# Designing a minibinder for a bacterial DUF177 protein

The target is a bacterial DUF177 domain-containing protein, and the sequence shown may cover just one domain.

Target sequence: MVNIIANQVSAEGLYLEEKINPAELDLETDLIKLRSDLLVKAQVYRITNALTVKLNISTLIYADCSRCLENFEWKFNKDVQLSFPLDSSTAVIDFDPGIREEVILDYPIKPLCKVDCKGLCVKCGKNKNEGGCHCGST

Starting binder, 94 residues: NKRLRNYKIMAEMFMEIIREYRKEYGSGAKHSSKYFKKEYRKRKKKLKEKIGEDDRPIDKFFLEMLAIINEGDYSEEEAYEKLMKQAEKFAKRQ

The predicted pose of the binder on its target:
């Protein structure tokens, strides 16, 4: 959980790093799994009546290829800027909802293990990328 | 029930985005995932107030609807039917 006490942000800013368990953010879908923590690096600045936050979010994402069904993984890495308005009642700002939104909405619609994945043979069901399909040889 | 009603409201919002996209770019234009994600982010706050529901399942349902419209070149009626059917499926899983 990434929380900031608003009045602790000086004119020079605030830097922090945190690890978030992806289960706490409910980031998994039918197609997308996570096996490691999110690493969040945040640089926070106070600008007039707001906190501006520059985030780097990184993790390892796991998916099944939409064409060949093989499991594969890739590194997710994203830089994002968020702003949080401040008023006299603002004591703590929670970044987790914003972090979740930036991650989950960037998921690919159809994960592919590689751009030119050949997929499965419609006759025998074998993975054409592996060369095991013999439907045209006999 | 209330969950099914909420996901049908989301499907209607998604249809509004489809209609606006087609008005701007033509009925045969390929749907841009960036356009739909941008429009969803803009509308998400009011949607949550209207349905009073958690962020977490609605983001996931949005992604399912986006996947459906990228399956093929559907007419408005076909898209509507598919999105409403998906709302029923999603509500049952919740």
């Amino acid at each position: 959980m990434v929380n900031i006490i608003a009045n602790q942000v000086s004119a020079e800013g605030l830097y922090l790093e945190e690890k978030i368990n992806p289960a706490e953010l409910d980031l998994e879908t039918d197609l997308i799994k996570l096996r490691s923590d999110l690493l969040v690096k945040a640089q926070v600045y106070r600008i007039t009546n707001a906190l501006t936050v520059k985030l780097n979010i990184s993790t390892l994402i796991y998916a099944d290829c939409s064409r060949c069904l093989e499991n594969f993984e890739w590194k997710f890495n994203k830089d994002v800027q968020l702003s949080f308005p401040l008023d006299s009642s603002t004591a703590v700002i929670d970044f987790d909802p914003g972090i979740r939104e930036e991650v989950i909405l960037d998921y690919p619609i159809k994960p592919l293990c590689k751009v030119d994945c050949k997929g499965l043979c419609v006759k025998c069901g074998k993975n054409k990328n592996e060369g095991g399909c013999h439907c045209g040889s006999t | 029930n209330k969950r099914l009603r909420n996901y049908k409201i989301m499907a209607e919002m998604f249809m509004e985005i489809i209609r606006e996209y087609r008005k701007e770019y033509g009925s045969g234009a390929k749907h841009s995932s960036k356009y739909f994600k941008k429009e969803y982010r803009k509308r998400k706050k009011k949607l949550k107030e209207k349905i009073g529901e958690d962020d977490r399942p609605i983001d996931k349902f949005f992604l399912e609807m986006l996947a459906i419209i990228n399956e093929g070149d559907y007419s408005e009626e076909e898209a509507y039917e598919k999105l409403m059917k998906q709302a029923e499926k999603f509500a049952k899983r919740q």

The target's site includes a helix bearing R100, E101, E102, I104, L105 and D106, the following loop from Y107 to K110, and an acidic stretch from E24 to D30. The binder faces it with helices 2 and 3. All structures and binding effects here are computed, not measured. Each variant is made from the current lead, the best design so far, and compared with it.

## 1. What do S27E and K37R do?

Prediction: The variant is predicted to bind more tightly and becomes the current lead. On binder helix 2, K37 touches target L105 and hydrogen-bonds to its backbone. R37 bonds to the backbones of both L105 and Y107, while binder R41 gains a salt bridge to target D106. Loop position 27 has no lasting target contact, so arginine's branched hydrogen-bonding tip is the likelier cause, though it is not isolated.

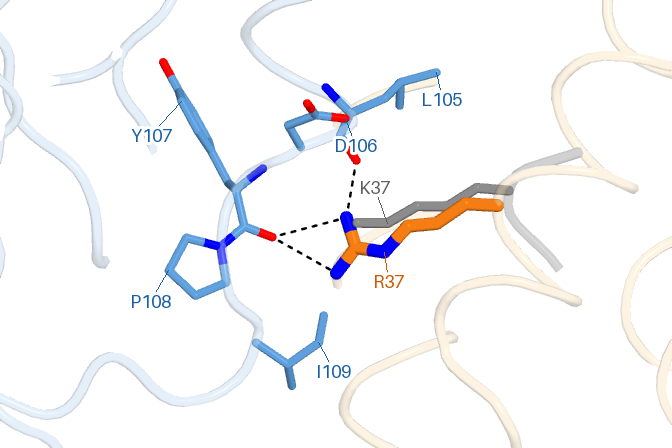
K37R beside target L105 and Y107, with the old side chain gray, the new one orange and target residues blue. In every panel, a dashed line is a polar contact in that particular model; the text counts only contacts that most of the models share.

## 2. How does M65L affect binding?

Prediction: Predicted binding is essentially unchanged, so M65 stays. Neither hydrophobic side chain at this helix 3 position engages the target, though contacts shift around binder R56 and K60.

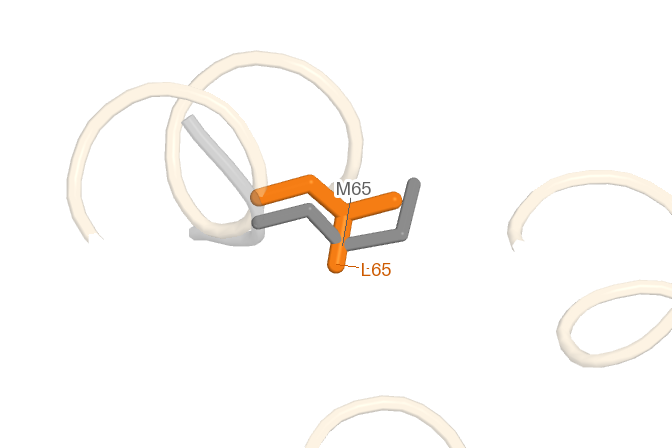
M65L, with no target residue near enough to draw.

## 3. What happens with R41V?

Prediction: The variant is predicted to bind about as well and is not kept. On helix 2, R41 touches target L105 and pairs with D106, but sits near the positive K78. Valine rests against target E101 instead. Relief from repulsion may offset the lost salt bridge.

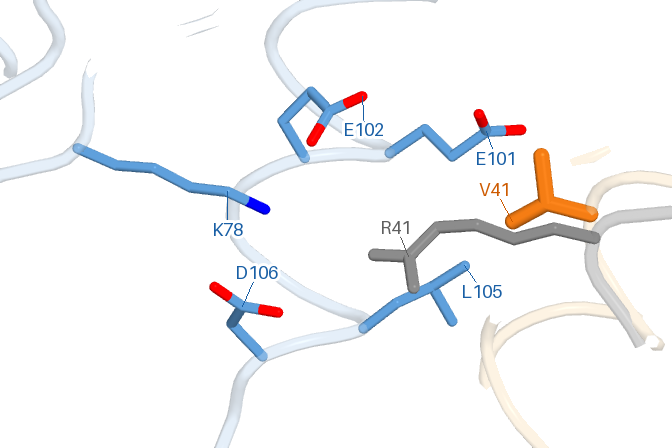
R41V among target K78, E101, L105 and D106.

## 4. What is the effect of L63F?

Prediction: Predicted binding is greatly reduced, and L63 stays. This helix 3 leucine grazes target T29, I104, Y107 and I109. With phenylalanine, the binder cannot be placed reliably, perhaps because the larger, rigid ring does not fit among them.

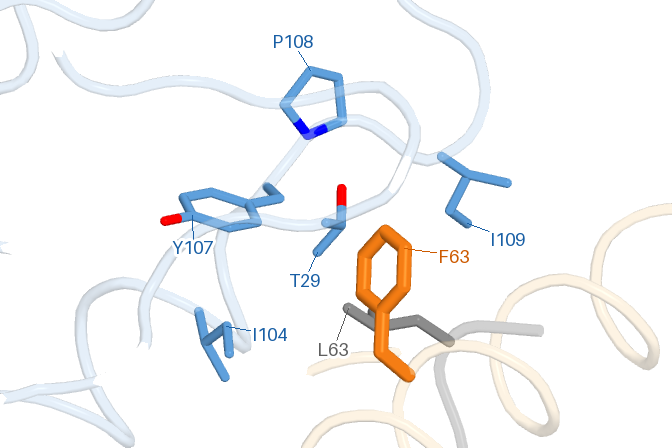
L63F near target T29, I104, Y107 and I109.

## 5. How do R37V, Y40Q and L66V fare?

Prediction: The variant is predicted to bind far more weakly and is dropped. In the current lead, R37 bonds to the target backbone, Y40 lies against target L105, and L66 meets target I109. No dependable complex emerges after the mutations. Valine's side chain cannot hydrogen-bond and all three replacements are smaller, so any could contribute.

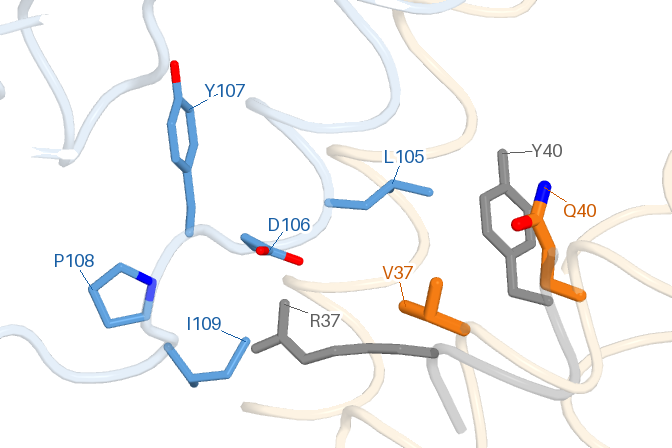
R37V and Y40Q overlaid on the earlier design's pose, near target L105 to I109.

## 6. What follows from I18V, R56K and I69V?

Prediction: Predicted binding falls sharply, and the current lead stands. On helix 3, R56 hydrogen-bonds to the backbone of target E24 and lies against L25, D26 and R100. Lysine only brushes D26 and R100, and gains at binder R41 and K60 do not compensate. Binder positions 18 and 69 stay clear of the target, making R56K the main suspect.

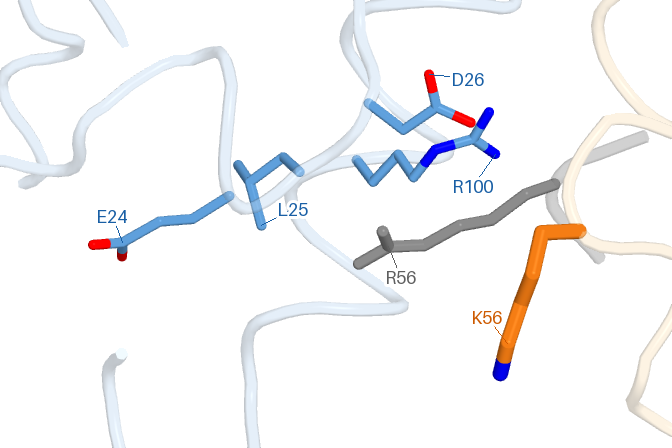
R56K beside target E24, L25, D26 and R100.

## 7. What does R37M do?

Prediction: Much weaker binding is predicted, so R37 stays. Methionine is long but cannot donate arginine's hydrogen bonds to the backbone of target L105 and Y107, and the binder's placement becomes uncertain. This suggests that the position needs hydrogen-bond donors as well as reach.

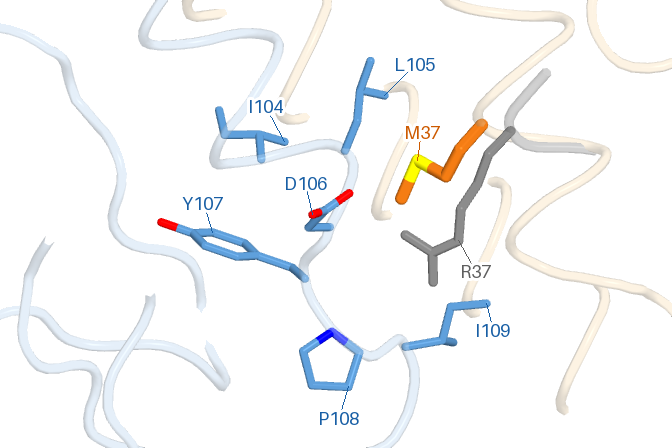
R37M alongside target I104 to I109.

## 8. What comes of Y40F, R56K, K60F and Y80R?

Prediction: Predicted binding is severely reduced, and none is kept. On helix 3, K60 forms a salt bridge with target D26 and bonds to the E28 backbone, neither of which phenylalanine can do. The variant also loses R56 and the hydroxyl of Y40, while position 80 on helix 4 lies outside the interface. Without a trustworthy complex, the cause remains open.

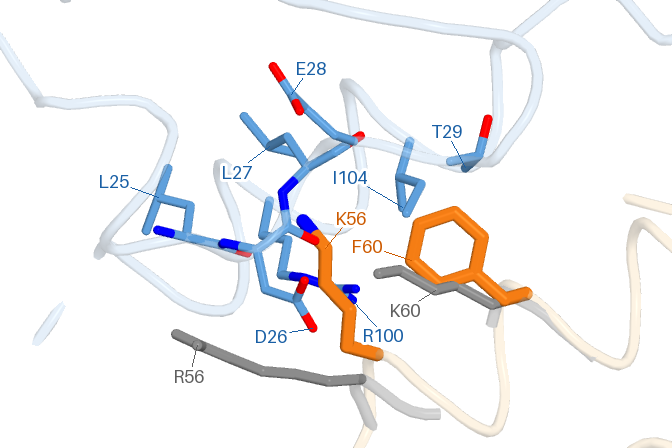
R56K and K60F overlaid on the earlier design's pose, near target D26, E28 and R100.

## 9. How do R56E, K60D and L66V affect binding?

Prediction: The variant is expected to bind far more weakly and is discarded. It has no well-defined bound arrangement. Acidic residues replace the positive pair facing target E24, D26 and E28, so repulsion is plausible. Shortening binder L66 beside target I109 may also matter.

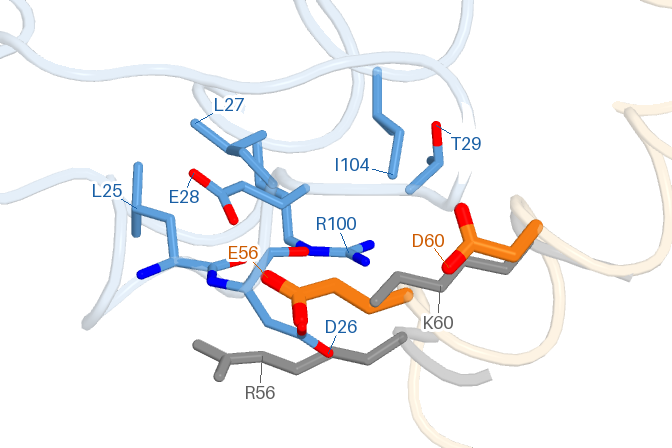
R56E and K60D overlaid on the earlier design's pose, near target D26, E28 and R100.

## 10. What happens with A67S?

Prediction: Predicted binding holds about steady, and A67 stays. Alanine and serine both skim target I109 from helix 3, suggesting that a small polar group is tolerated. New contacts from binder K60 to target D26 and binder L63 to target Y107 bring no clear benefit.

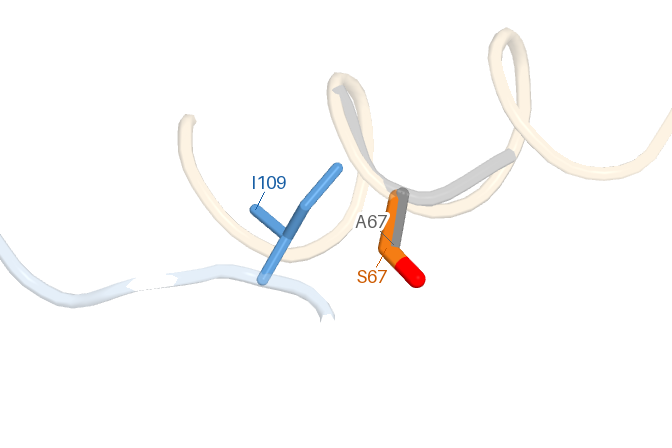
A67S next to target I109.

## 11. What is the effect of N70M?

Prediction: Predicted binding is improved, and M70 enters the current lead. On helix 3, asparagine lightly touches target K110, whereas methionine has no persistent target contact in this model. The contacts do not explain the gain.

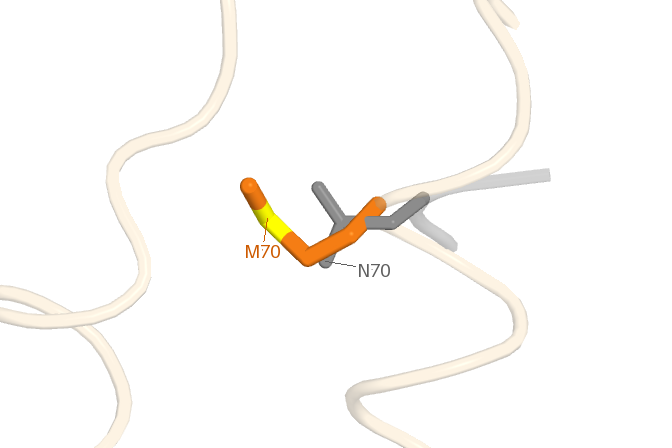
N70M, with no target residue within drawing range.

## 12. How do R41K, R56Y, K60I and E71K fare?

Prediction: Far weaker binding is predicted, so all are set aside. The binder finds no reliable position. R56Y and K60I remove positive charges facing the target's acidic stretch, E71K puts one near target K110, and R41K may disturb salt bridges to target E102 and D106. Their effects cannot be separated.

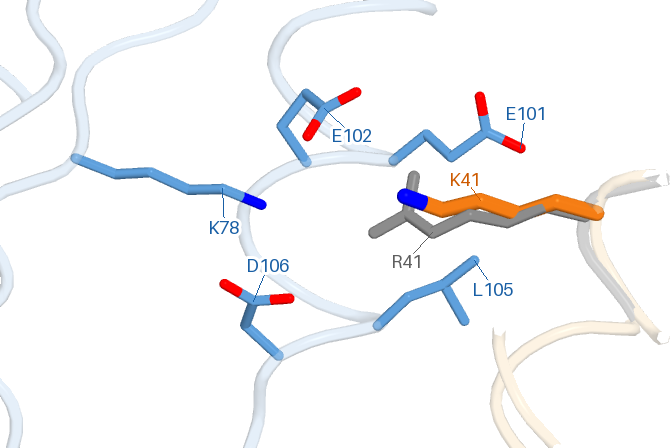
R41K overlaid on the earlier design's pose, near target K78, E102, L105 and D106.

## 13. What do R56K, M70Q, E76D and L83V do?

Prediction: Predicted binding is greatly reduced, and the current lead stands. K56 still meets target D26 and R100 but loses arginine's contact with L25 and its bond to the E24 backbone. Binder Q70 touches target I109, while positions 76 and 83 on helix 4 are off the interface. R56K is again suspect, though losing M70 may contribute.

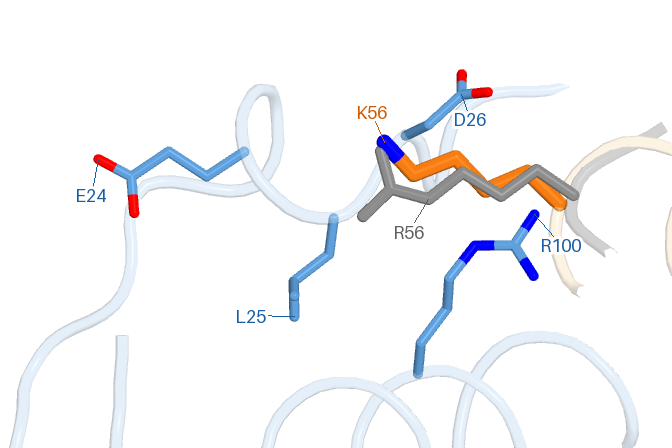
R56K with target E24, L25, D26 and R100.

## 14. How does A67I affect binding?

Prediction: The variant is predicted to bind more weakly, so alanine stays. Isoleucine makes fuller contact with target I109, but binder R56 loses touch with target L25. The branched bulk may nudge helix 3 out of place.

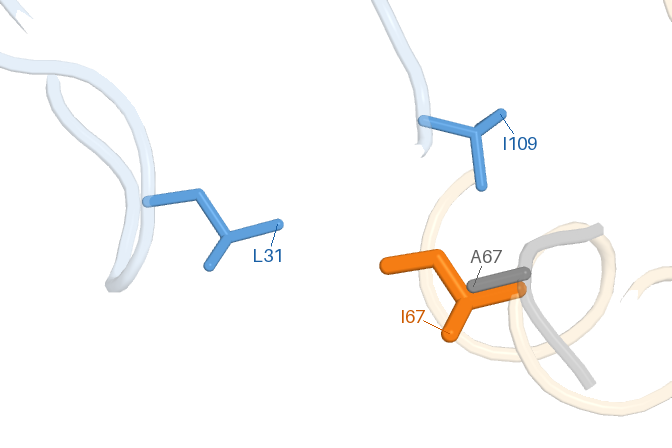
A67I near target L31 and I109.

## 15. What comes of I17M, D55E and I58L?

Prediction: Tighter binding is predicted, and all three carry forward. On helix 3, D55 grazes target R100, and the longer E55 also brushes P97. Binder positions 17 and 58 make no regular target contact. These small differences do not reveal which mutation helps.

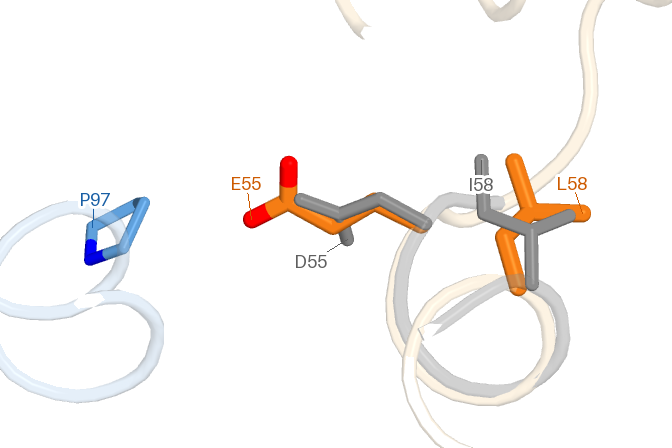
D55E and I58L with target P97.

## 16. What follows from E27G, A29L, K38E and M65R?

Prediction: Predicted binding drops steeply, and none is kept. No original residue here consistently touches the target, yet the variant yields no credible complex. Changes in the binder's loop (27 and 29) or in charge on its helices (38 and 65) might disturb its fold, but the contacts offer no explanation.

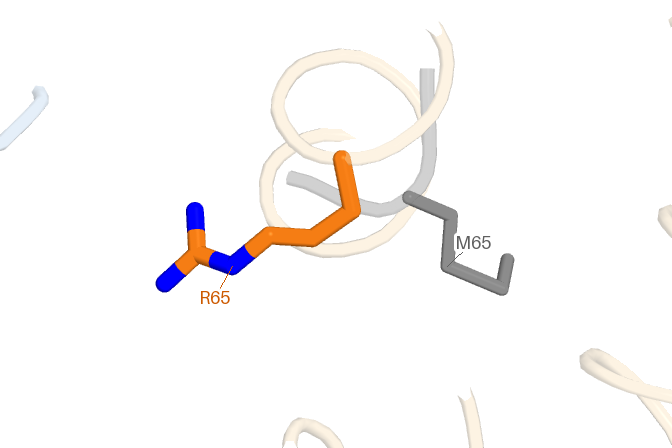
M65R overlaid on the earlier design's pose, with no target residue close enough to show.

## 17. What happens with R41M?

Prediction: Predicted binding is reduced, and R41 stays. Methionine lies against target E101 and L105 but gives up the D106 salt bridge, and binder L63 loses contact with target Y107. Valine is tolerated here in an earlier lead, so lost charge alone is an incomplete explanation.

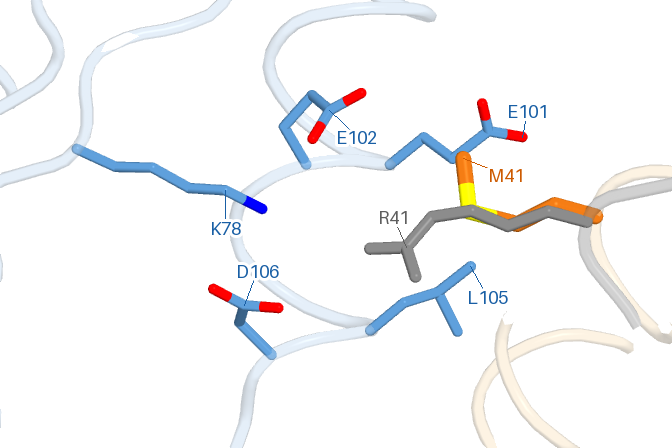
R41M among target K78, E101, L105 and D106.

## 18. How do K34S, Y35W, I51T and F61L fare?

Prediction: The variant is predicted to bind more tightly and becomes the current lead. Positions 34, 35 and 51 on helix 2 and 61 on helix 3 lack lasting target contacts before and after. The effect may be indirect, through the binder's own packing, and no single mutation can be credited.

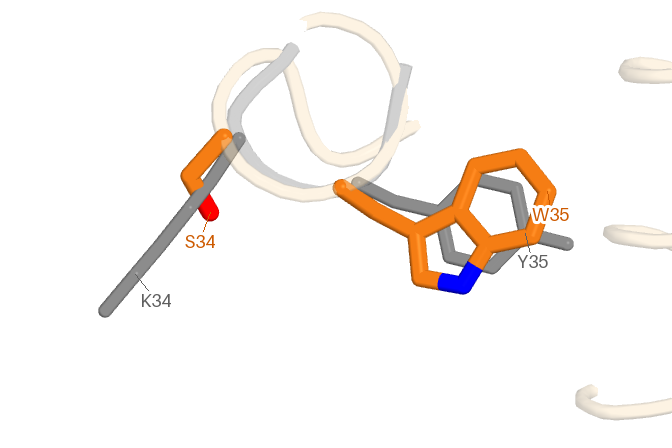
K34S and Y35W, with no target residue near enough to draw.

## The final design

Variant 18 is the best overall, with a confidently modelled interface and much tighter predicted binding than the start. It carries I17M, S27E, K34S, Y35W, K37R, I51T, D55E, I58L, F61L and N70M.

Final sequence: NKRLRNYKIMAEMFMEMIREYRKEYGEGAKHSSSWFRKEYRKRKKKLKEKTGEDERPLDKLFLEMLAIIMEGDYSEEEAYEKLMKQAEKFAKRQ

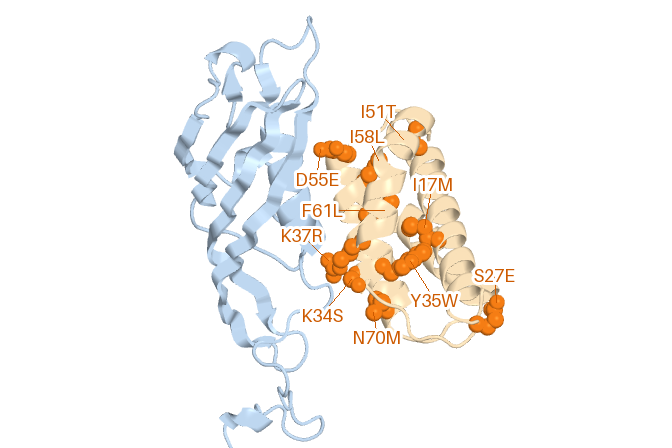
The final complex, with the target pale blue, the binder pale orange and side chains that differ from the start as orange spheres.

## What this target wants from a binder

On binder helix 2, the predictions favor arginine at 37 to hydrogen-bond with the backbone of target L105 and Y107. Binder Y40 covers L105, while R41 and K44 pair with the target's acidic helix residues. Position 41 tolerates valine, but methionine is disfavored.

On helix 3, they favor R56 and K60 facing the target's acidic stretch, with binder D59 paired to target R100. Every variant replacing R56, even with lysine, has much weaker predicted binding, although each carries other mutations too.

Against target I104, Y107 and I109, the favored surface is hydrophobic and closely sized: leucine at binder 63 and 66, a small residue at 67, and methionine at 70, which touches I109 in the final model. The predictions argue against phenylalanine at 63, isoleucine at 67, acidic residues at 56 and 60, and side chains at 37 that cannot donate hydrogen bonds.